# A minibinder for the ribonuclease P protein component

The target is the ribonuclease P protein component from a Gammaproteobacteria bacterium.

Target sequence: MLTGRFTRQQRLTQASDFQNVFANPCVKQGDASMLLLGKKNNQETARLGLAVAKKQLKLAVSRNRFKRLTRESFRQHLNVIKGFDIVVVARSGALRKTNQELLELLSKNWHILSKKCEN

Starting binder sequence: QSWRELAEEFIRKFGDVPEFKDEIRRNPSIILAGVDSVVDSDEISGRDKMAFLLFLREKGEMEIDFQ

In silico complex, binder last:
């Protein structure tokens, strides 16, 4: 029954990380395609959380595309966003954007987050 | 299940739990408006925001990843 306990502890840990960002974000940045919430952490690394509702992106391929593009952009901007915990919430406007348009939007949003959360 | 039905079910399940009662019962319109409204609200604690997301995940309506 160790599996049940590890699963519970892991979800609680993940929940507390999301809770911390939700409780007191230093930035809320968004448009029709996505919403970003960011908070400084006390680390030298960046951390990413993804929340994707099926009501926003009905098809699994659309949800997986959004996650993949977001993770790719996150990895390419670590120097901009190190020291931040970031939650990205998908929105239905992402369906109307090309991969390039979403990557450009994500790049812009990482930089806005870093500037607004500098304090 | 419609967004409204899910939000109403959340309110019923958590609205009578002492830890959640005041925020959930006081803010039904925020919860009924959906995830964006809940996440963006200043009237709902981070814990209750996450409880809503986890409820939706349990219902198969939300995918939550942490890296």
């Amino acid at each position: 029954m160790l599996t049940g306990r590890f699963t519970r502890q892991q979800r609680l840990t993940q929940a507390s990380d999301f809770q911390n960002v939700f409780a007191n974000p230093c930035v809320k940045q968004g448009d029709a395609s996505m919403l970003l919430l960011g908070k400084k952490n006390n680390q030298e690394t960046a951390r990413l959380g993804l929340a994707v509702a099926k009501k926003q992106l009905k098809l699994a391929v659309s949800r997986n595309r959004f996650k993949r593009l977001t993770r790719e952009s996150f990895r390419q901007h670590l120097n901009v966003i190190k020291g931040f915990d970031i939650v990205v919430v998908a929105r239905s406007g992402a369906l109307r954007k090309t991969n390039q348009e979403l990557l450009e939007l994500l790049s812009k949003n990482w930089h806005i987050l870093s500037k607004k959360c500098e304090n | 299940q419609s967004w409204r039905e899910l939000a109403e079910e959340f309110i019923r399940k958590f609205g009578d739990v002492p830890e959640f009662k005041d925020e959930i019962r006081r803010n039904p319109s925020i919860i009924l408006a959906g995830v964006d409204s809940v996440v963006d609200s200043d009237e709902i604690s981070g814990r209750d925001k996450m409880a809503f997301l986890l409820f939706l995940r349990e219902k198969g309506e939300m995918e939550i990843d942490f890296q």

Every structure and every outcome described here is computed; none has been measured in a laboratory.

## The loop and strand facing Lys54 and Leu50

The first variant carries Gly60Gln, in the loop before the binder's strand 1. The calculation rates it about level with the starting design, which remains the current lead. Residue 60 hydrogen-bonds to the target's Lys54 through its backbone, and that bond survives the substitution. Nearby, the binder's Glu61 loses its salt bridge with the target's Lys55. The longer side chain appears to add little, since it makes no contact of its own.

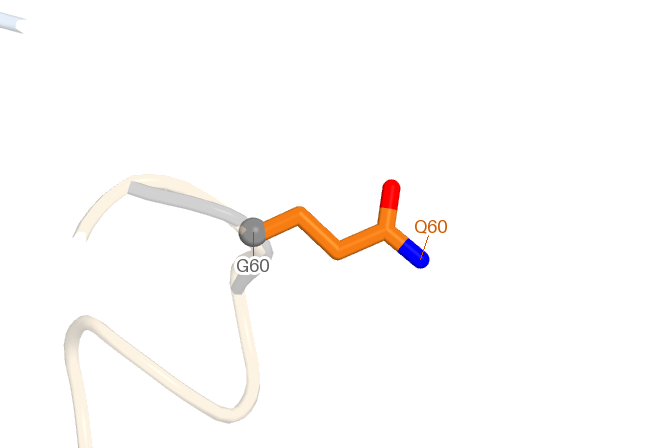
Close-up of Gly60Gln, old side chain gray and new one orange; no target residue is close enough to be drawn. These views use one predicted model apiece and draw its polar contacts as dashes; a bond that most other predictions lack is treated as absent in the text.

The next variant combines Asp65Glu and Phe66Glu, neighbors on strand 1. It is expected to be a weaker binder, so the current lead stays. Position 65 keeps its backbone pairing with the target's Leu50 and its salt bridge with Arg71, but loses the one with Lys67. Phe66 lies against the target's Gln14 and Phe18, whereas Glu66 only grazes Thr13. Trading an aromatic ring for a charge probably costs nonpolar contact, though the pair doesn't show which substitution matters more.

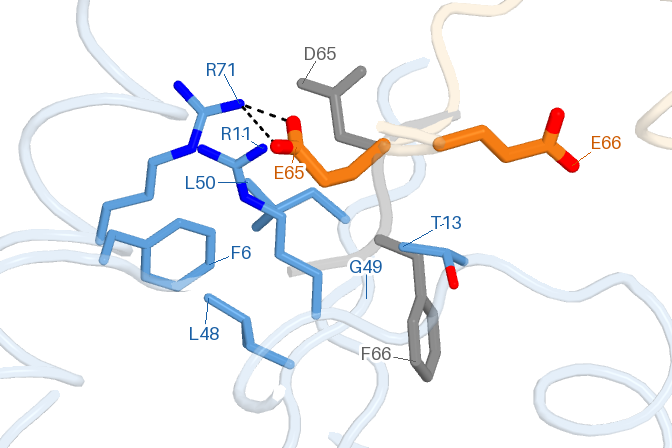
Close-up of Asp65Glu and Phe66Glu with the target's Phe6, Arg11, Thr13, Leu48, Gly49, Leu50 and Arg71.

## Helix 4 and the turn into strand 1

Met50Arg falls on helix 4 of the binder. The calculation strongly disfavors it, and the current lead is unchanged. Met50 rests against the target's Ala15, Phe18 and Gln19. Arg50 still touches Ala15 and Gln19 and reaches Leu12, but gives up Phe18. A likely reason is that a charged side chain suits this largely nonpolar surface poorly.

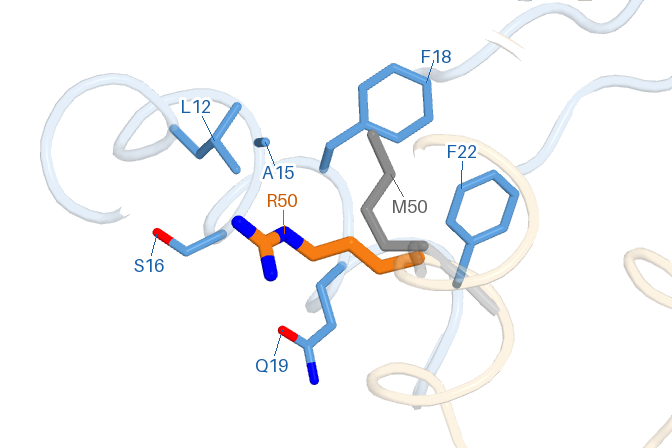
Close-up of Met50Arg with the target's Leu12, Ala15, Ser16, Phe18, Gln19 and Phe22.

Leu53Thr, one helical turn further along, is paired with Glu61Asp in the loop. The modelled interface deteriorates badly, and the current lead stands. Before the change, Leu53 sits against the target's Phe22, while Glu61 pairs with Lys54 through its backbone and with Lys55 through its charge. The model no longer settles on a reliable placement for the binder, so the new contacts can't be read. The loss of a greasy side chain at Phe22 may contribute, but the two effects can't be separated.

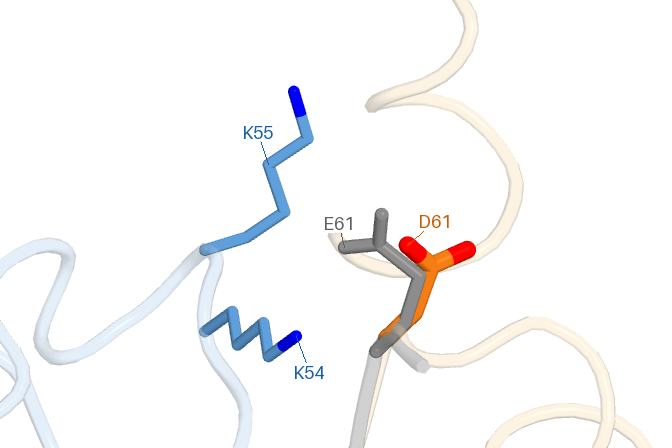
Close-up of Glu61Asp with the target's Lys54 and Lys55.

## Helix 1 beside Lys55

Trp3Gln changes a residue near the start of the binder. The modelled interface improves, and this variant becomes the current lead. Both Trp3 and Gln3 lie against the target's Lys55. Two other contacts with that lysine disappear: the backbone hydrogen bond from Gln1 and the salt bridge from Glu61. The listed contacts therefore don't explain the gain; at most, a polar side chain may be a comfortable neighbor for an exposed lysine.

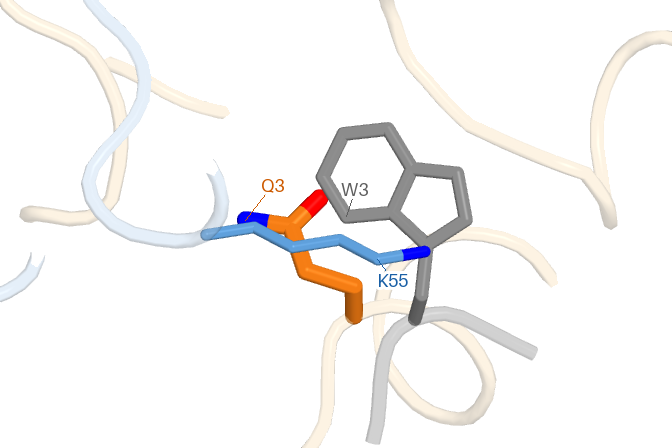
Close-up of Trp3Gln with the target's Lys55.

## Helices 3 and 4 around Phe22 and Lys28

Met50Ile returns to the middle of helix 4, now with Gln3 in place. The variant is less likely to bind, by the model, and the current lead holds. Met50 touches the target's Ala15, Phe18, Gln19 and Phe22; Ile50 keeps only the first two. Elsewhere, the binder's Arg47 gains contact with Gln19, while Asp40 loses its salt bridge with Lys28. The shorter side chain plausibly covers less of the surface.

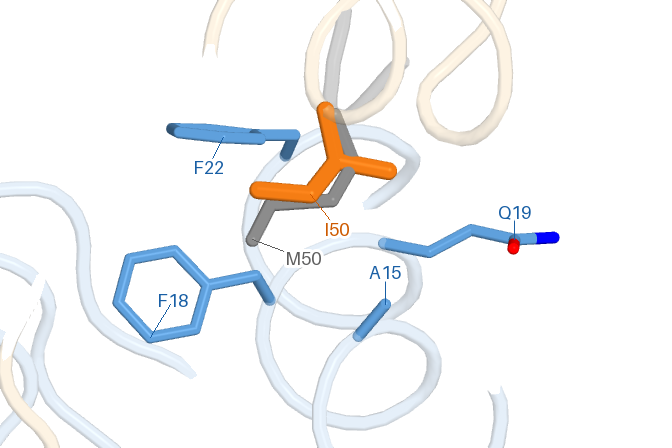
Close-up of Met50Ile with the target's Ala15, Phe18, Gln19 and Phe22.

The same Met50Ile now comes together with Asp40Trp, on helix 3. This pair is favored by the calculation, and both substitutions enter the current lead. Asp40 holds the target's Lys28 by a backbone hydrogen bond and a salt bridge. Trp40 keeps the backbone bond and, in place of the salt bridge, spreads over Lys28, Gln29, Gly30 and Leu35. Ile50 now touches all four residues that Met50 did. Since Met50Ile alone does worse, the gain probably depends on the broad aromatic surface of Trp40, although Asp40Trp is never tested by itself.

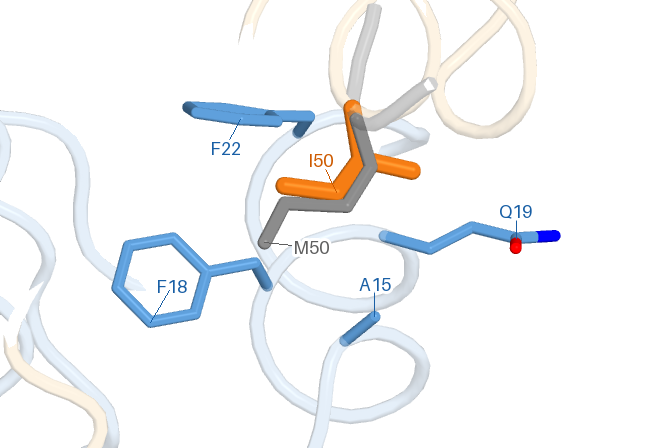
Close-up of Met50Ile, from the variant that also carries Asp40Trp, with the target's Ala15, Phe18, Gln19 and Phe22.

Lys49Arg, next door on helix 4, keeps the positive charge but enlarges the group that carries it. By the model, this variant is much less likely to bind, and the current lead stays. Lys49 rests against the target's Phe22. Arg49 does too, and its side chain adds a hydrogen bond to the backbone of Phe22, yet it also comes close to the target's Lys28. Repulsion between like charges may outweigh the new bond. The binder's Asp36 also loses a hydrogen bond to Gln56.

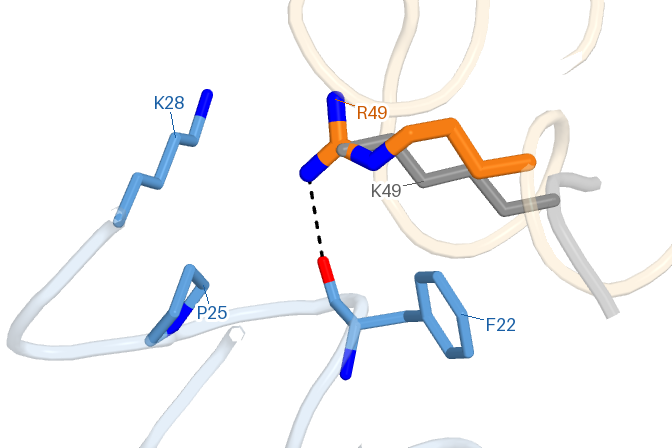
Close-up of Lys49Arg with the target's Phe22, Pro25 and Lys28.

Lys49Arg appears again, this time with Ala33Ser on helix 2. The pair is expected to be a far weaker binder, so the current lead is kept. Ala33 has no lasting contact with the target, and Ser33 just reaches Gln56. Arg49 repeats its earlier pattern: contact with Phe22, a hydrogen bond to that residue's backbone, and proximity to Lys28. The arginine is again the likelier source of trouble; what the serine does on its own remains unknown.

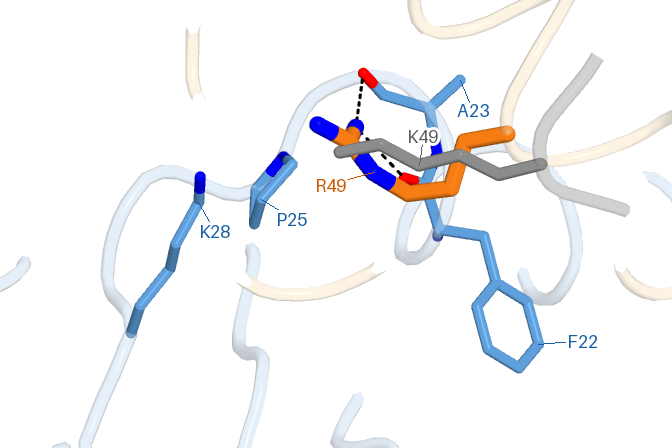
Close-up of Lys49Arg, from the variant that also carries Ala33Ser, with the target's Phe22, Ala23, Pro25 and Lys28.

## The loop and strand against the basic surface

Glu61Lys reverses a charge in the loop before strand 1. The calculation disfavors it, and the current lead remains. The backbone pairing with the target's Lys54 is the same before and after. What changes is the side chain, now positive in a neighborhood that holds Lys54 and Lys55, so charge repulsion is a reasonable inference.

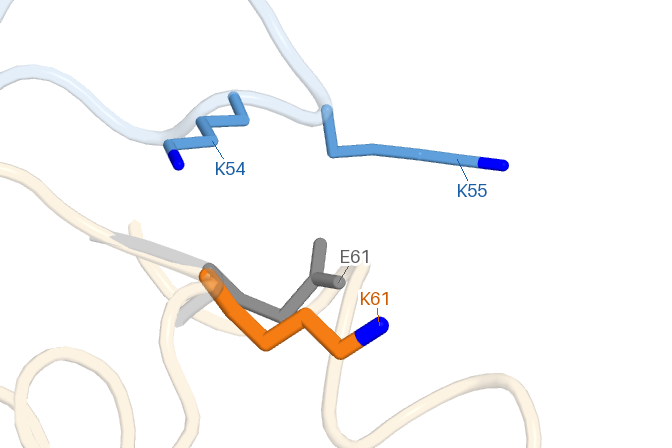
Close-up of Glu61Lys with the target's Lys54 and Lys55.

Glu63Ile lies on strand 1. The modelled interface deteriorates sharply, and the current lead is retained. Glu63 forms salt bridges with the target's Arg63 and Lys67 while its backbone pairs with Val52. Ile63 preserves the backbone pairing but loses both basic partners. A nonpolar side chain cannot answer their charge, which probably accounts for much of the drop.

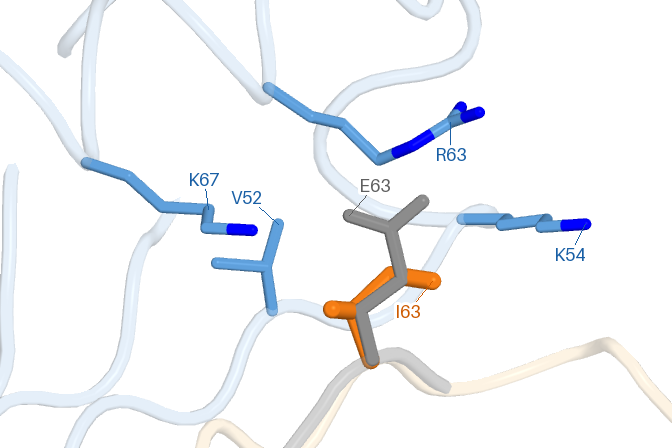
Close-up of Glu63Ile with the target's Val52, Lys54, Arg63 and Lys67.

Gly60Trp puts a large aromatic side chain at the loop position where glutamine was tried earlier. It is strongly disfavored by the calculation, and the current lead carries on. Gly60 offers its backbone to the target's Lys54; with Trp60, the model finds no dependable arrangement of the two proteins. Bulk may be the problem here, given that the slimmer glutamine is tolerated.

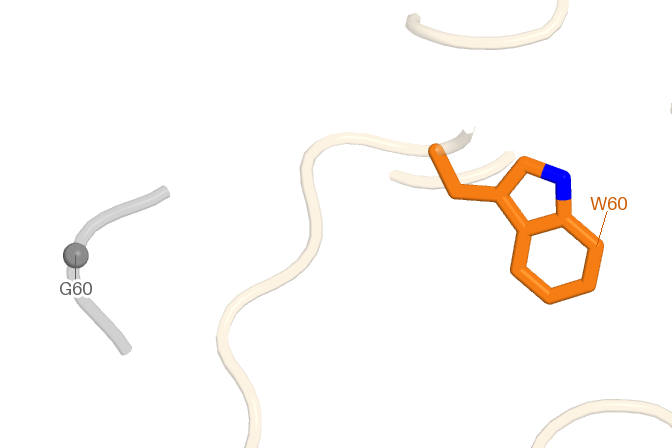
Close-up of Gly60Trp, laid onto the earlier design's pose; no target residue is close enough to be drawn.

## Helix 4 near Ala15, and helix 2

Leu54Met swaps one nonpolar side chain for another on helix 4. The variant is predicted to bind much more weakly, leaving the current lead in place. Leu54 makes slight contact with the target's Ala15, and Met54 makes none that lasts. The binder's Ile50 and Ile64 both lose touch with Phe18, while Val39 gains Val89. The altered side-chain shape may disturb the packing around Phe18, but such small local changes don't fully explain so large a drop.

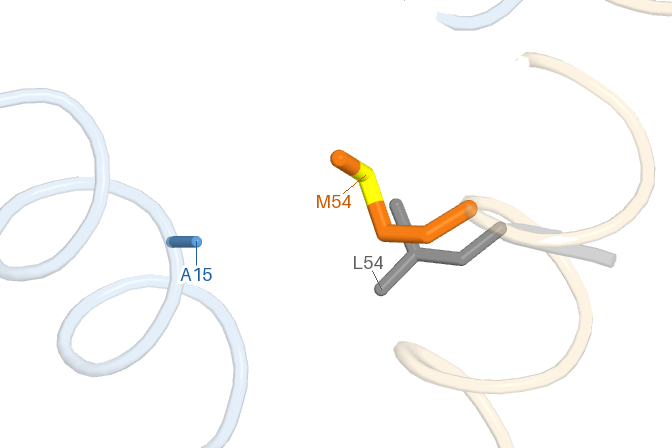
Close-up of Leu54Met with the target's Ala15.

Pro28Gln is on helix 2, away from the target. The variant is more likely to bind, by the model, and becomes the current lead. Neither Pro28 nor Gln28 has a steady contact with the target. Elsewhere, Val39 reaches Val89, and the binder's Arg57 comes near the like-charged Arg11. The contacts leave the improvement largely unexplained; an effect on the binder's own fold is possible, since proline often fits poorly within helices.

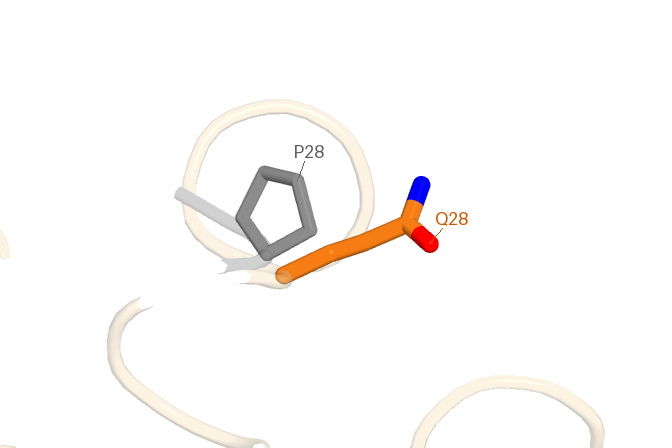
Close-up of Pro28Gln; no target residue is close enough to be drawn.

## Charges on helix 4 and strand 1, and the Lys28 loop

Arg57Gly, on helix 4, is combined with Glu63Leu, on strand 1. The modelled interface is much poorer, and the current lead stays. Gly57 removes a positive charge near the target's Arg11. Leu63 keeps its backbone pairing with Val52 and some contact with Arg63, but loses Lys67 and both salt bridges. The damage fits the result for isoleucine at position 63, though the glycine's share is unresolved.

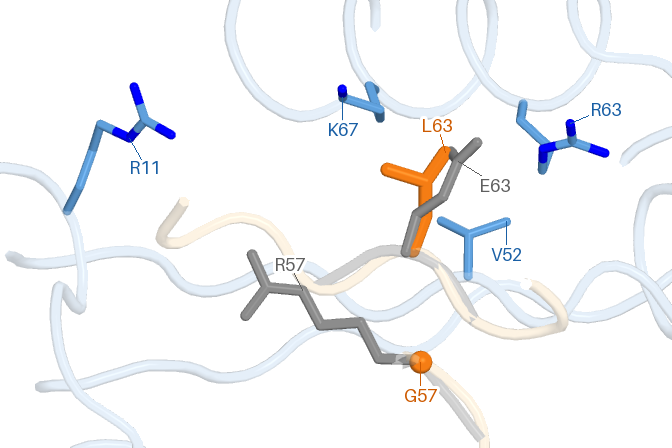
Close-up of Glu63Leu and Arg57Gly with the target's Arg11, Val52, Arg63 and Lys67.

Ile50Phe tries an aromatic side chain at the central position of helix 4. It is expected to be a weaker binder, so isoleucine stays in the current lead. Ile50 and Phe50 touch the same target residues: Ala15, Phe18, Gln19 and Phe22. Gln3 loses its hydrogen bond to Lys55, and Phe66 its contact with Asp17. Phenylalanine's extra size may fit less easily, but the local contacts alone don't show why.

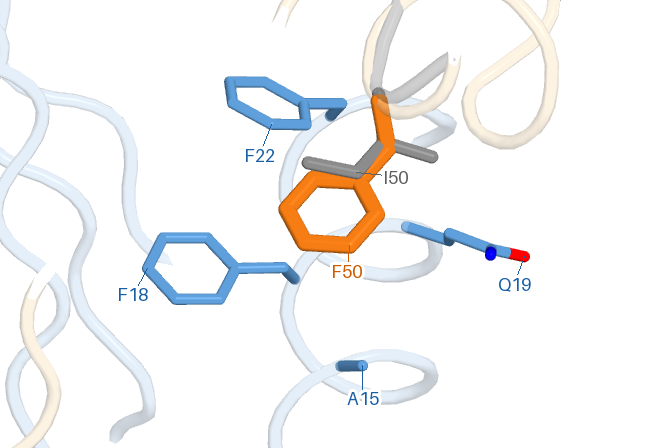
Close-up of Ile50Phe with the target's Ala15, Phe18, Gln19 and Phe22.

Asp42Tyr, in the loop after helix 3, is joined by Met62Phe on strand 1. The calculation strongly disfavors the combination, and the current lead is unchanged. Asp42 forms a salt bridge with the target's Lys28; Tyr42 merely lies against it. Phe62 touches Ala51, Val52 and Ala53, just as Met62 does. The lost charge pairing is a plausible contributor, but neither substitution is tested alone.

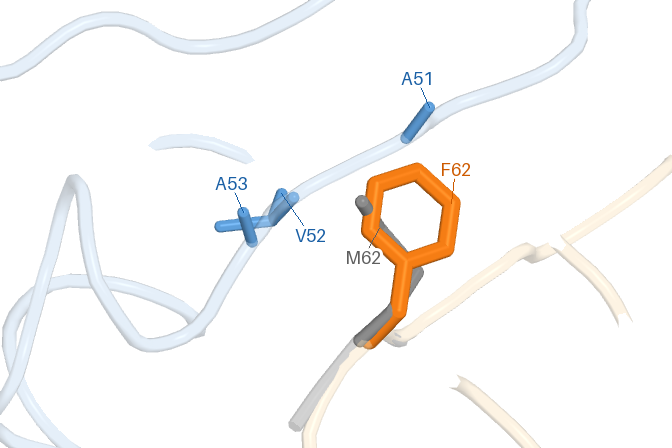
Close-up of Met62Phe, from the variant that also carries Asp42Tyr, with the target's Ala51, Val52 and Ala53.

## The assembled interface

The overall best design carries Trp3Gln, Pro28Gln, Asp40Trp and Met50Ile, and is predicted to be a far stronger binder than the starting design.

Final binder sequence: QSQRELAEEFIRKFGDVPEFKDEIRRNQSIILAGVDSVVWSDEISGRDKIAFLLFLREKGEMEIDFQ

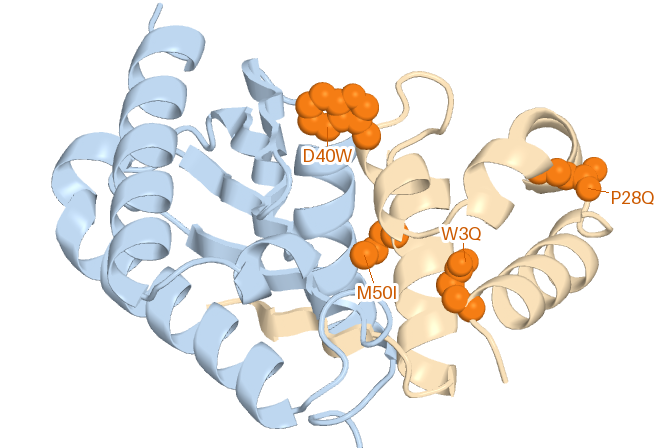
The whole final complex, target pale blue and binder pale orange, with side chains that differ from the start shown as orange spheres.

## What this target wants from a binder

The predictions favor a nonpolar patch on helix 4 facing the target's Ala15, Phe18 and Phe22. Position 50 wants a medium-sized, uncharged side chain: isoleucine works alongside Trp40, methionine does better than isoleucine without it, and arginine fares far worse. Leucine is the safer choice at 54 and, more tentatively, at 53, where threonine was tried only with a second change. Lysine suits position 49 better than arginine.

On helix 3, a broad aromatic at position 40 is favored beside Lys28 and Leu35, with the caution that it was tested only together with Ile50. Asp42 is worth keeping for its charge pairing with Lys28, though the evidence there also comes from a double change.

Strand 1 and its loop face a basic surface. Glu63 is the clearest requirement, because both nonpolar replacements lose its salt bridges and rank far lower, one of them in a pair. Acidic residues also look right at 61 and 65, and an aromatic at 66, although the evidence at 65 and 66 is shared. Position 60 accepts glycine or glutamine but not tryptophan.

Glutamine is preferred at positions 3 and 28, for reasons the contacts don't settle. Above all, the predictions advise against adding positive charge near the target's lysines, removing Glu63, or forcing bulk into the loop at position 60.